Q: How does a nanobody fit a largely helical surface where nonpolar side chains lie among serines, arginines and lysines? That is the problem posed by bacterial dihydroxyacetone kinase subunit L.

Target sequence: MKKNLTTEEFIKILYVICDDIEKNKDYFSELDRATGDGDHGVTMSIGWTAVREKLVTLSDNLTFDKICMQVASSFLSAVGASAGPLYATALMRGGAKLKDLQSANASQIADFFEAAANGIKERGKAELGDKTMLDVWIPSAETIKKTSIDEEDIIEILEQGALKANQAMQSTKEMLSKKGRSSKLGERSKGHIDPGAASSAMIINTFFEAIKKLDSI

Starting nanobody: QVQLVESGGGLVQAGGSLRLSCTASGYTENFDIAAWYRQAPGKERELVAAILDDGSTSYADSVKGRFTISRDNTKNTVSLQMDSLKPEDTAVYYCNAYALEDDDYDFSQFWGQGTQVTVSS

In silico complex, binder last:
Amino acid sequence: MKKNLTTEEFIKILYVICDDIEKNKDYFSELDRATGDGDHGVTMSIGWTAVREKLVTLSDNLTFDKICMQVASSFLSAVGASAGPLYATALMRGGAKLKDLQSANASQIADFFEAAANGIKERGKAELGDKTMLDVWIPSAETIKKTSIDEEDIIEILEQGALKANQAMQSTKEMLSKKGRSSKLGERSKGHIDPGAASSAMIINTFFEAIKKLDSI
Amino acid sequence: QVQLVESGGGLVQAGGSLRLSCTASGYTENFDIAAWYRQAPGKERELVAAILDDGSTSYADSVKGRFTISRDNTKNTVSLQMDSLKPEDTAVYYCNAYALEDDDYDFSQFWGQGTQVTVSS
């Protein structure tokens, strides 16, 4: 049972996310070619590479909110597309829930994901069903929050969040795009997984797998 | 055309204070995110402080406790109060802002031309 996540462990998880984004960038760009301009993987690679470089400079004594600020600023300054402001807002709002903490329990981790998902919703002005990254973040964060009411194991709440994220990502395949460039395609946007949903689900799943691996050591 | 104009830079002795201001022209709505960046000679541009439209703020560790970002939405102005200045704060300071560009789920990014801050020992 993993009752607490430390900032040291959080930084390690962020490194794993950076590496997994880089490994999967061509897949995200291939998904993006179906309805967009085929650069989602490149965009994510640019942003998470900047994060990876920033992580090398971080001290061991930072709080969650300060780590999130450094990650957010790196992503925001490197990425000119909408992913920049959306992820920066998610990190700043989520990090604010963990202000001044160096250790977080399951309830606090759930609050982080809830605030991050709500930040993405508010910044992007999207709704569920619009075929965006929000279609993953909101259902996943809600599932994590709901599970955390009666569950103290961080690995368990994140497992449920990751399962929901994968299901939600797949469900974007049947959605009609109502936001961004793909919204101009009408019915032609159906039949394809949203690239932003795919990268979002991978980030959430990587968070779960990384924390599970850290606990087994 | 949207233009961000910085002011308030200059030369100051260590331990002194400056207040930077950034005003948008050609844009009448509030920015979703506003920020101050800085770039010292030979270094990469780094985020100093950011402020969201709900008033939430974040600071680089190097300036926390010394710098305060604020915004005046009625004047579409973003300010950076810089106290207890150190020679290491010497840089060109840039205003940066992001705004949602209509309903297309896209953001426009804007940069100012920069204002020099020089802190002498």
């Amino acid at each position: 049972m993993k009752k607490n996540l430390t900032t040291e462990e959080f930084i390690k998880i962020l490194y794993v996310i950076c590496d997994d984004i880089e490994k999967n960038k061509d897949y995200f760009s291939e998904l993006d070619r179906a309805t967009g301009d085929g650069d989602h993987g490149v965009t994510m690679s640019i942003g998470w590479t900047a994060v990876r470089e920033k992580l090398v400079t971080l001290s061991d004594n930072l709080t969650f909110d300060k780590i999130c600020m450094q990650v957010a600023s790196s992503f925001l300054s490197a990425v000119g597309a909408s992913a920049g402001p959306l992820y920066a807002t998610a990190l700043m709002r989520g990090g604010a829930k963990l202000k001044d903490l160096q250790s977080a329990n399951a309830s606090q981790i759930a609050d982080f994901f809830e605030a991050a998902a709500n930040g993405i919703k508010e910044r992007g002005k999207a709704e569920l069903g619009d075929k965006t990254m929000l279609d993953v973040w909101i259902p996943s964060a809600e599932t994590i929050k709901k599970t955390s009411i009666d569950e103290e194991d961080i690995i368990e709440i994140l497992e449920q969040g990751a399962l929901k994220a994968n299901q939600a990502m797949q469900s974007t395949k049947e959605m009609l795009s109502k936001k961004g460039r793909s919204s101009k395609l009408g019915e032609r946007s159906k039949g394809h997984i949203d690239p932003g949903a795919a990268s979002s689900a991978m980030i959430i799943n990587t968070f779960f797998e990384a924390i599970k691996k850290l606990d087994s050591i | 055309q949207v233009q961000l104009v910085e002011s308030g830079g200059g030369l100051v002795q260590a331990g002194g204070s400056l207040r930077l201001s950034c005003t948008a022209s050609g844009y009448t709505e509030n920015f979703d995110i506003a920020a101050w960046y800085r770039q010292a000679p030979g270094k990469e541009r780094e985020l100093v402080a950011a402020i969201l439209d709900d008033g939430s703020t974040s600071y680089a560790d190097s300036v926390k406790g010394r710098f305060t970002i604020s915004r005046d939405n009625t004047k579409n102005t973003v300010s950076l109060q810089m106290d207890s200045l150190k020679p290491e704060d010497t840089a060109v300071y840039y205003c940066n802002a992001y705004a949602l560009e209509d309903d297309d789920y896209d953001f426009s990014q804007f940069w100012g031309q920069g204002t020099q801050v020089t802190v002498s020992s």

A: It has to cover the nonpolar parts while giving polar groups partners in place of water. All structures and outcomes here come from prediction, and real binding may differ. Numbering is sequential along each chain, without an antibody scheme. Substitutions are in the binder, and each mutant is compared with the working design, the best so far.

Q: What does Asp53Gly do in CDR2?

A: Predicted binding is much weaker. Asp53 forms salt bridges with target Arg93 and Arg123, whereas the glycine mutant cannot be placed reliably on the target. Losing the carboxylate between those positive charges is the likely cause.

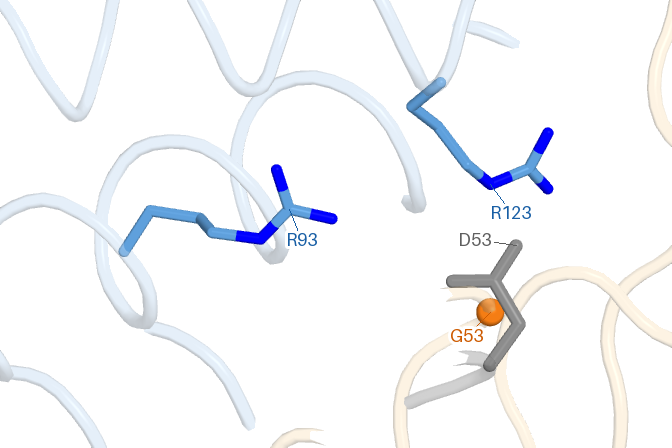
Asp53Gly with target Arg93 and Arg123; in the close-ups, old side chains are gray, new ones orange and target residues blue. Dashes in these pictures mark polar contacts in a single prediction; some don't hold up in repeat predictions, and the text doesn't count them.

Q: And Asp54Phe/Asp106Leu, in CDR2 and CDR3?

A: The pair is predicted to be very damaging, again leaving the binding arrangement uncertain. Asp54 pairs with target Arg93, while Asp106 has no consistent partner at this stage. The missing salt bridge may be responsible, but the substitutions cannot be judged separately.

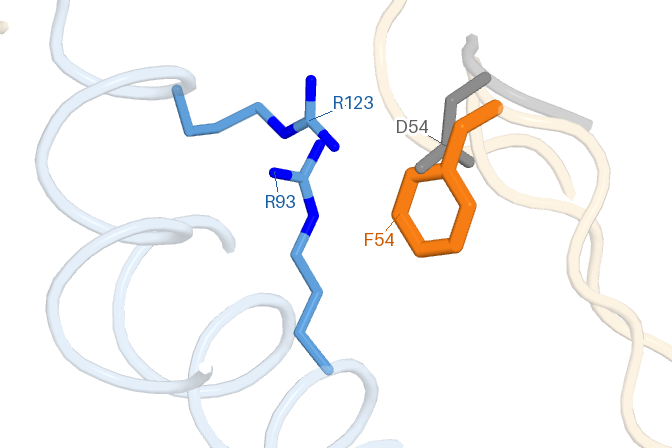
Asp54Phe with target Arg93 and Arg123.

Q: What about Ser56Leu in CDR2?

A: It is expected to enhance affinity greatly and becomes the working design. Serine makes no lasting contact, but leucine reaches target Arg93 and Ala96. Covering alanine and the hydrocarbon stretch of arginine seems to outweigh the loss of binder Asp104's links to target Gly180 and Lys184.

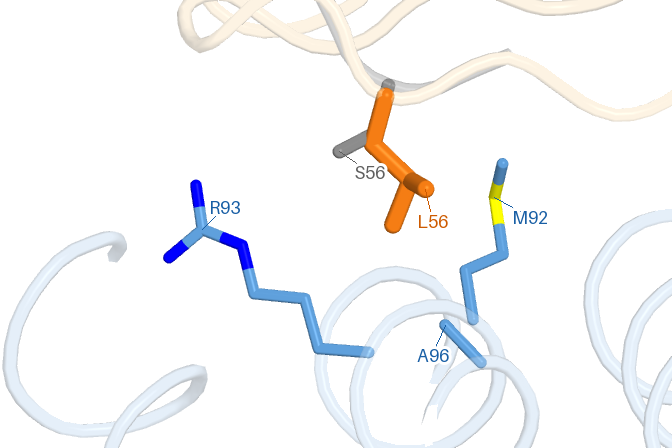
Ser56Leu with target Met92, Arg93 and Ala96.

Q: How does Ala34Met/Ser58Leu fare, in CDR1 and CDR2?

A: This mutant scores above the working design and replaces it. Ser58 touches only target Met69, while leucine also lies against Ala72, Ser73 and Met92, a mostly nonpolar patch. Binder Leu56 now reaches Met92 too, and framework Asp61 hydrogen-bonds to target Gln70. Neither residue at 34 holds a contact with the target, so Leu58 offers the more obvious explanation, though Met34 could help indirectly.

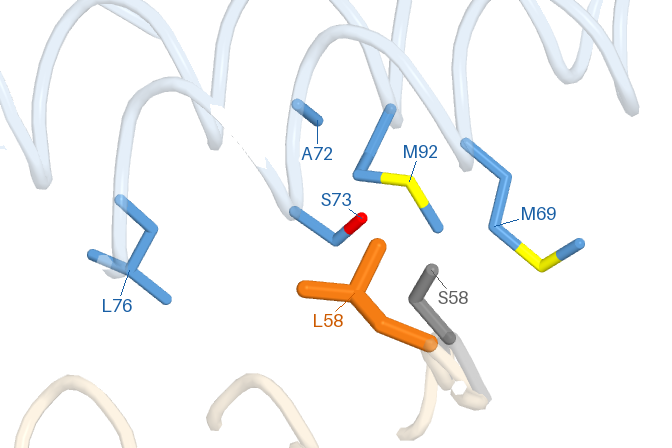
Ser58Leu with target Met69, Ala72, Ser73, Leu76 and Met92, the old binder overlaid on the new pose.

Q: What follows from Asp32Ala in CDR1?

A: It is predicted to weaken binding and is dropped. Asp32 rests against target Arg123, with both a salt bridge and a backbone hydrogen bond to it. Alanine keeps only the packing, which suggests that the polar interactions matter.

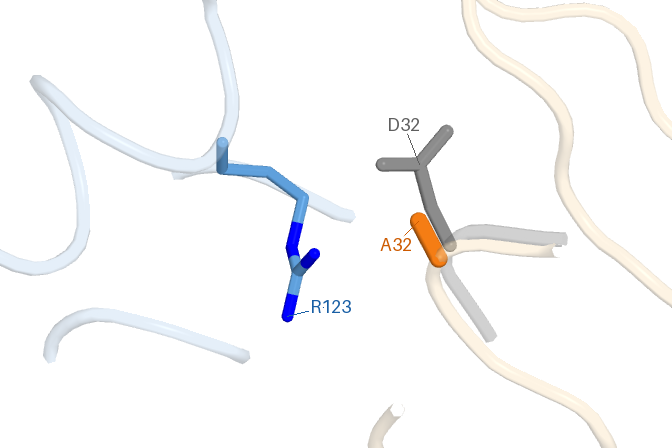
Asp32Ala with target Arg123.

Q: And Asp104Glu in CDR3?

A: The substitution is predicted to be advantageous and is kept. In the working design, Asp104 is back in a main-chain hydrogen bond with target Gly180. Glutamate trades this for a salt bridge with Lys184, plausibly because its extra methylene extends the charge's reach. Binder Asp102 also gains a backbone hydrogen bond to target Lys179.

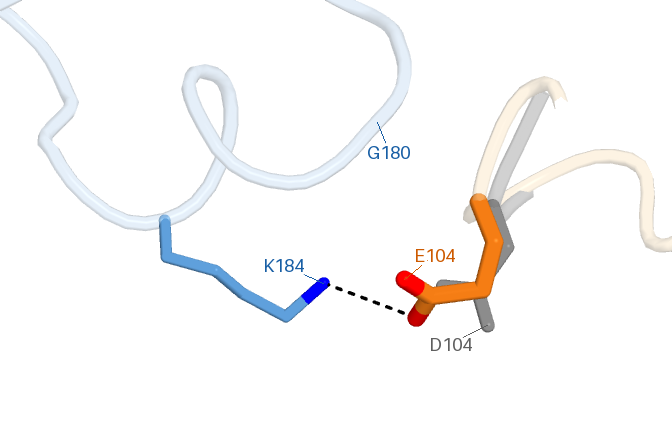
Asp104Glu with target Gly180 and Lys184.

Q: What does Leu100Ile do in the same loop?

A: It scores below the working design, so leucine stays. Both isomers lie against target Gly124 and Lys125, and framework Tyr37 even picks up target Ser77. The contacts do not explain the decline.

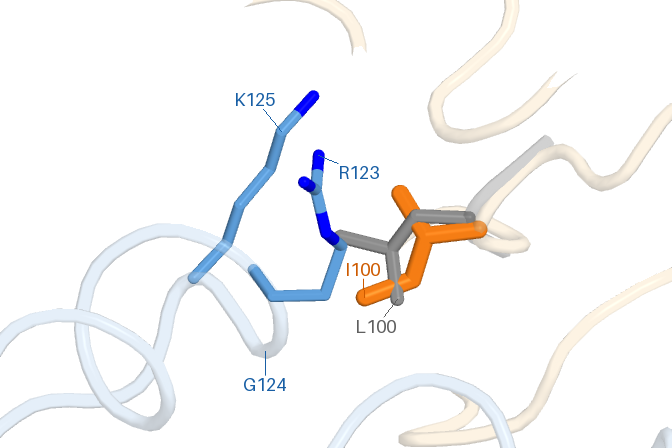
Leu100Ile with target Arg123, Gly124 and Lys125.

Q: What about Thr57Ser/Asp102Glu, in CDR2 and CDR3?

A: Predicted binding is stronger, and both are carried forward. Threonine and serine alike only graze target Met69 and Met92. Glu102 retains aspartate's backbone hydrogen bond to target Lys179, adds a salt bridge to it and leans on Lys125. A longer acid appears to suit these lysines, although its effect is not separated from that of Ser57.

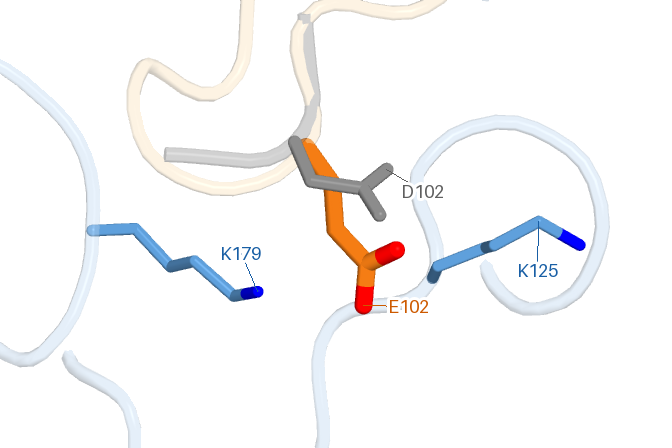
Asp102Glu with target Lys125 and Lys179.

Q: How does Tyr105Gln in CDR3 compare?

A: It is expected to reduce affinity and is set aside. Tyrosine sits among target Leu86, Gly124, Ala126, Thr132, Met133 and Lys179, with a backbone hydrogen bond to Ser82. Glutamine keeps only Thr132 and Lys179, and binder Glu102 loses its lysine contacts. The broad ring probably fills this space better than a slim amide does.

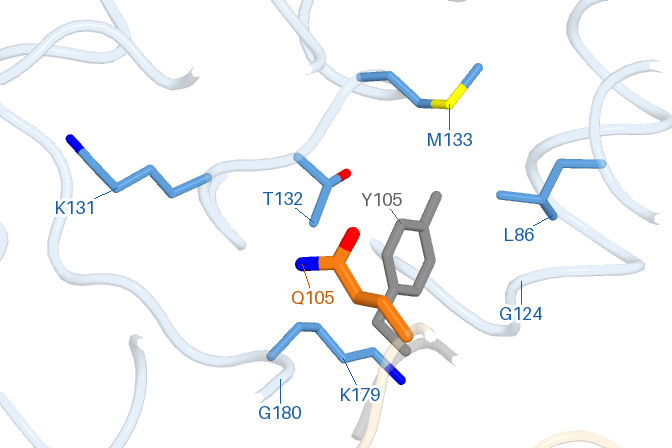
Tyr105Gln with target Leu86, Gly124, Thr132, Met133 and Lys179.

Q: And Leu52Asn/Asp53Tyr in CDR2?

A: This mutant scores far below the working design. Leu52 covers target Thr89 and Met92, while polar asparagine just brushes Thr89. Tyr53 lies against target Arg123 but cannot form aspartate's salt bridges to it and Arg93. Removing a like charge near target Glu122 apparently does not compensate. This agrees with the glycine result at 53, though Asn52 may share the cost.

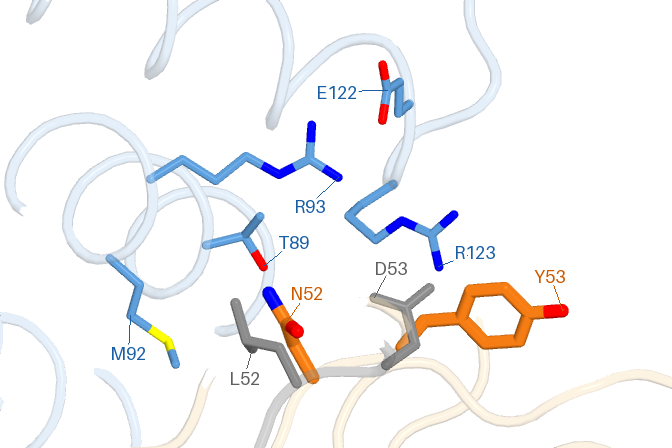
Leu52Asn/Asp53Tyr with target Thr89, Met92, Arg93, Glu122 and Arg123.

Q: What happens with Phe107Thr in CDR3?

A: It is predicted to weaken binding sharply. Phenylalanine nestles against target Ser82, Pro85, Leu86 and Arg123, whereas threonine only skims Gly80, Ala81 and Ser82. Binder Leu100 picks up Ser82 and Leu86, but that seems a poor replacement for the ring.

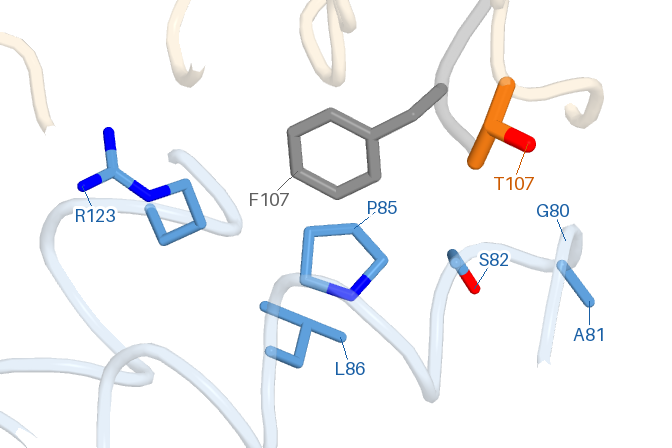
Phe107Thr with target Gly80, Ala81, Ser82, Pro85, Leu86 and Arg123.

Q: And Phe107Met?

A: Methionine is also predicted to be very damaging. It keeps target Ser82, Pro85 and Arg123 and adds a backbone hydrogen bond to Ser82. However, it misses Leu86, and binder Glu102 lets go of target Lys125 and Lys179. Nonpolar character alone appears insufficient, and the ring's flat, rigid shape may be what counts.

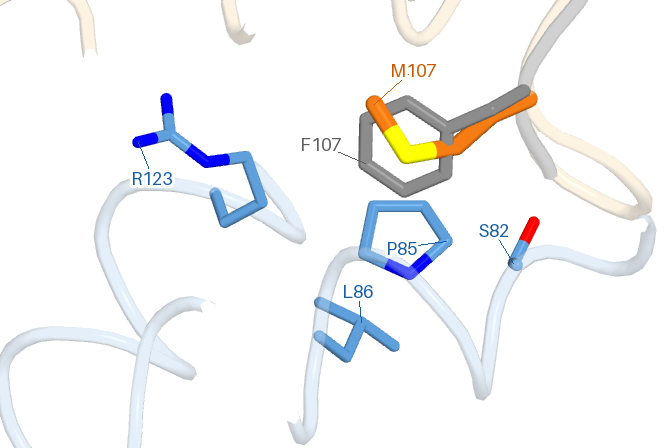
Phe107Met with target Ser82, Pro85, Leu86 and Arg123.

Q: What does Asp32Tyr do in CDR1?

A: Predicted binding is far weaker, so aspartate remains. Tyrosine touches target Pro85, Thr89 and Arg123 and hydrogen-bonds to the Gly119 backbone, but gives up aspartate's salt bridge and backbone hydrogen bond to Arg123. Alanine loses these too, suggesting that added surface cannot replace them.

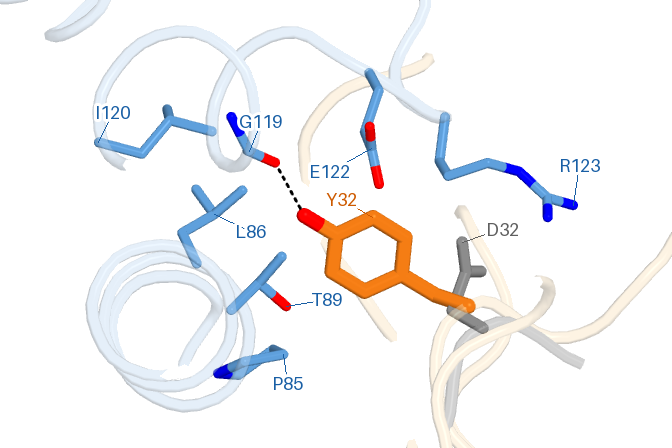
Asp32Tyr with target Pro85, Thr89, Gly119 and Arg123.

Q: How about Tyr98Phe/Asp106Glu in CDR3?

A: The pair is predicted to be tolerated, scoring about level with the working design, which stays. Phe98 keeps tyrosine's contacts with target Leu76 and Pro85 and adds Gly80. Asp106 by now hydrogen-bonds to the target Ser82 backbone, while glutamate merely grazes Ala81 and Ser82. The hydroxyl at 98 looks dispensable, although opposing effects could be cancelling.

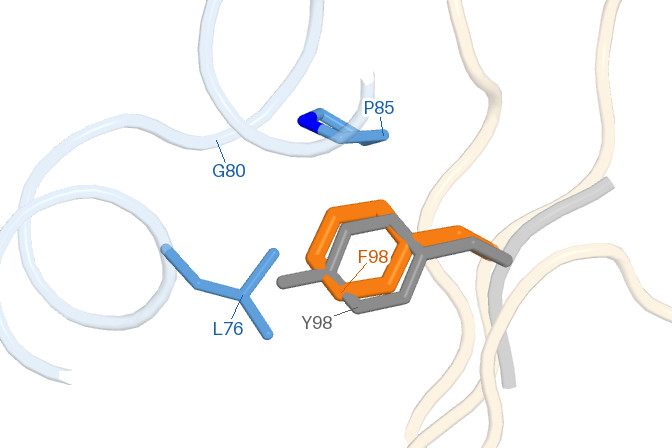
Tyr98Phe with target Leu76, Gly80 and Pro85.

Q: And Glu104Arg/Phe107Leu in that loop?

A: Together they are expected to reduce affinity greatly. Arg104 loses glutamate's salt bridge with target Lys184 and instead lies against Gly124, Thr132 and Met133, hydrogen-bonding to Thr132 and, through backbone, to Ser82. Leu107 touches target Ala81, Ser82 and Pro85 but loses Leu86 and Arg123. Either the charge reversal or the missing ring could account for the result.

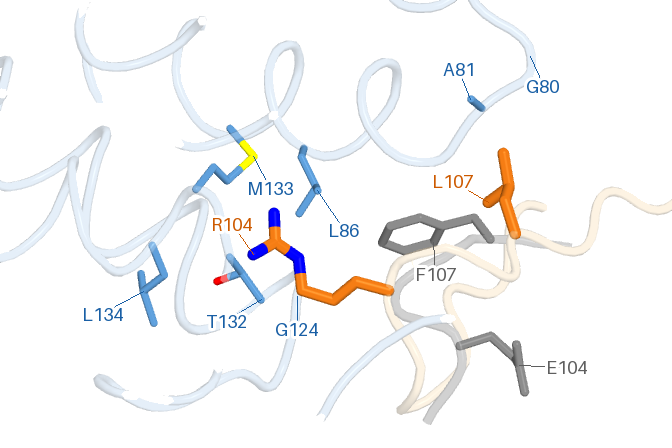
Glu104Arg/Phe107Leu with target Gly80, Ala81, Leu86, Gly124, Thr132 and Met133.

Q: Which design is best overall?

A: The one carrying Ala34Met/Ser56Leu/Thr57Ser/Ser58Leu/Asp102Glu/Asp104Glu. It scores far above the starting nanobody, and its interface is predicted with confidence.

Final sequence: QVQLVESGGGLVQAGGSLRLSCTASGYTENFDIMAWYRQAPGKERELVAAILDDGLSLYADSVKGRFTISRDNTKNTVSLQMDSLKPEDTAVYYCNAYALEEDEYDFSQFWGQGTQVTVSS

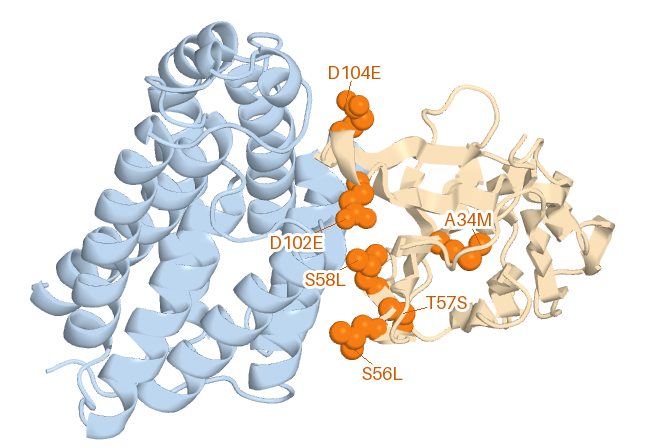
The final complex, with the target pale blue, the binder pale orange and side chains that differ from the start as orange spheres.

Q: What does this target want from a binder?

A: The predictions favor acids facing its positive charges: aspartates at binder 32, 53 and 54 for target Arg93 and Arg123, and glutamates at 102 and 104 for Lys179 and Lys184. They favor leucines at binder 52, 56 and 58 over the helical patch around target Met69, Met92 and Ala96. The evidence at 52, 54, 58 and 102 comes only from paired substitutions.

In CDR3, they favor Tyr105 and Phe107 against target Leu86 and its neighbors, and leucine over isoleucine at 100, while either ring seems acceptable at 98. The changes to avoid are removing the acids that face the arginines, even for bulkier residues that make new contacts, and replacing the rings at 105 or 107 with smaller or more flexible side chains.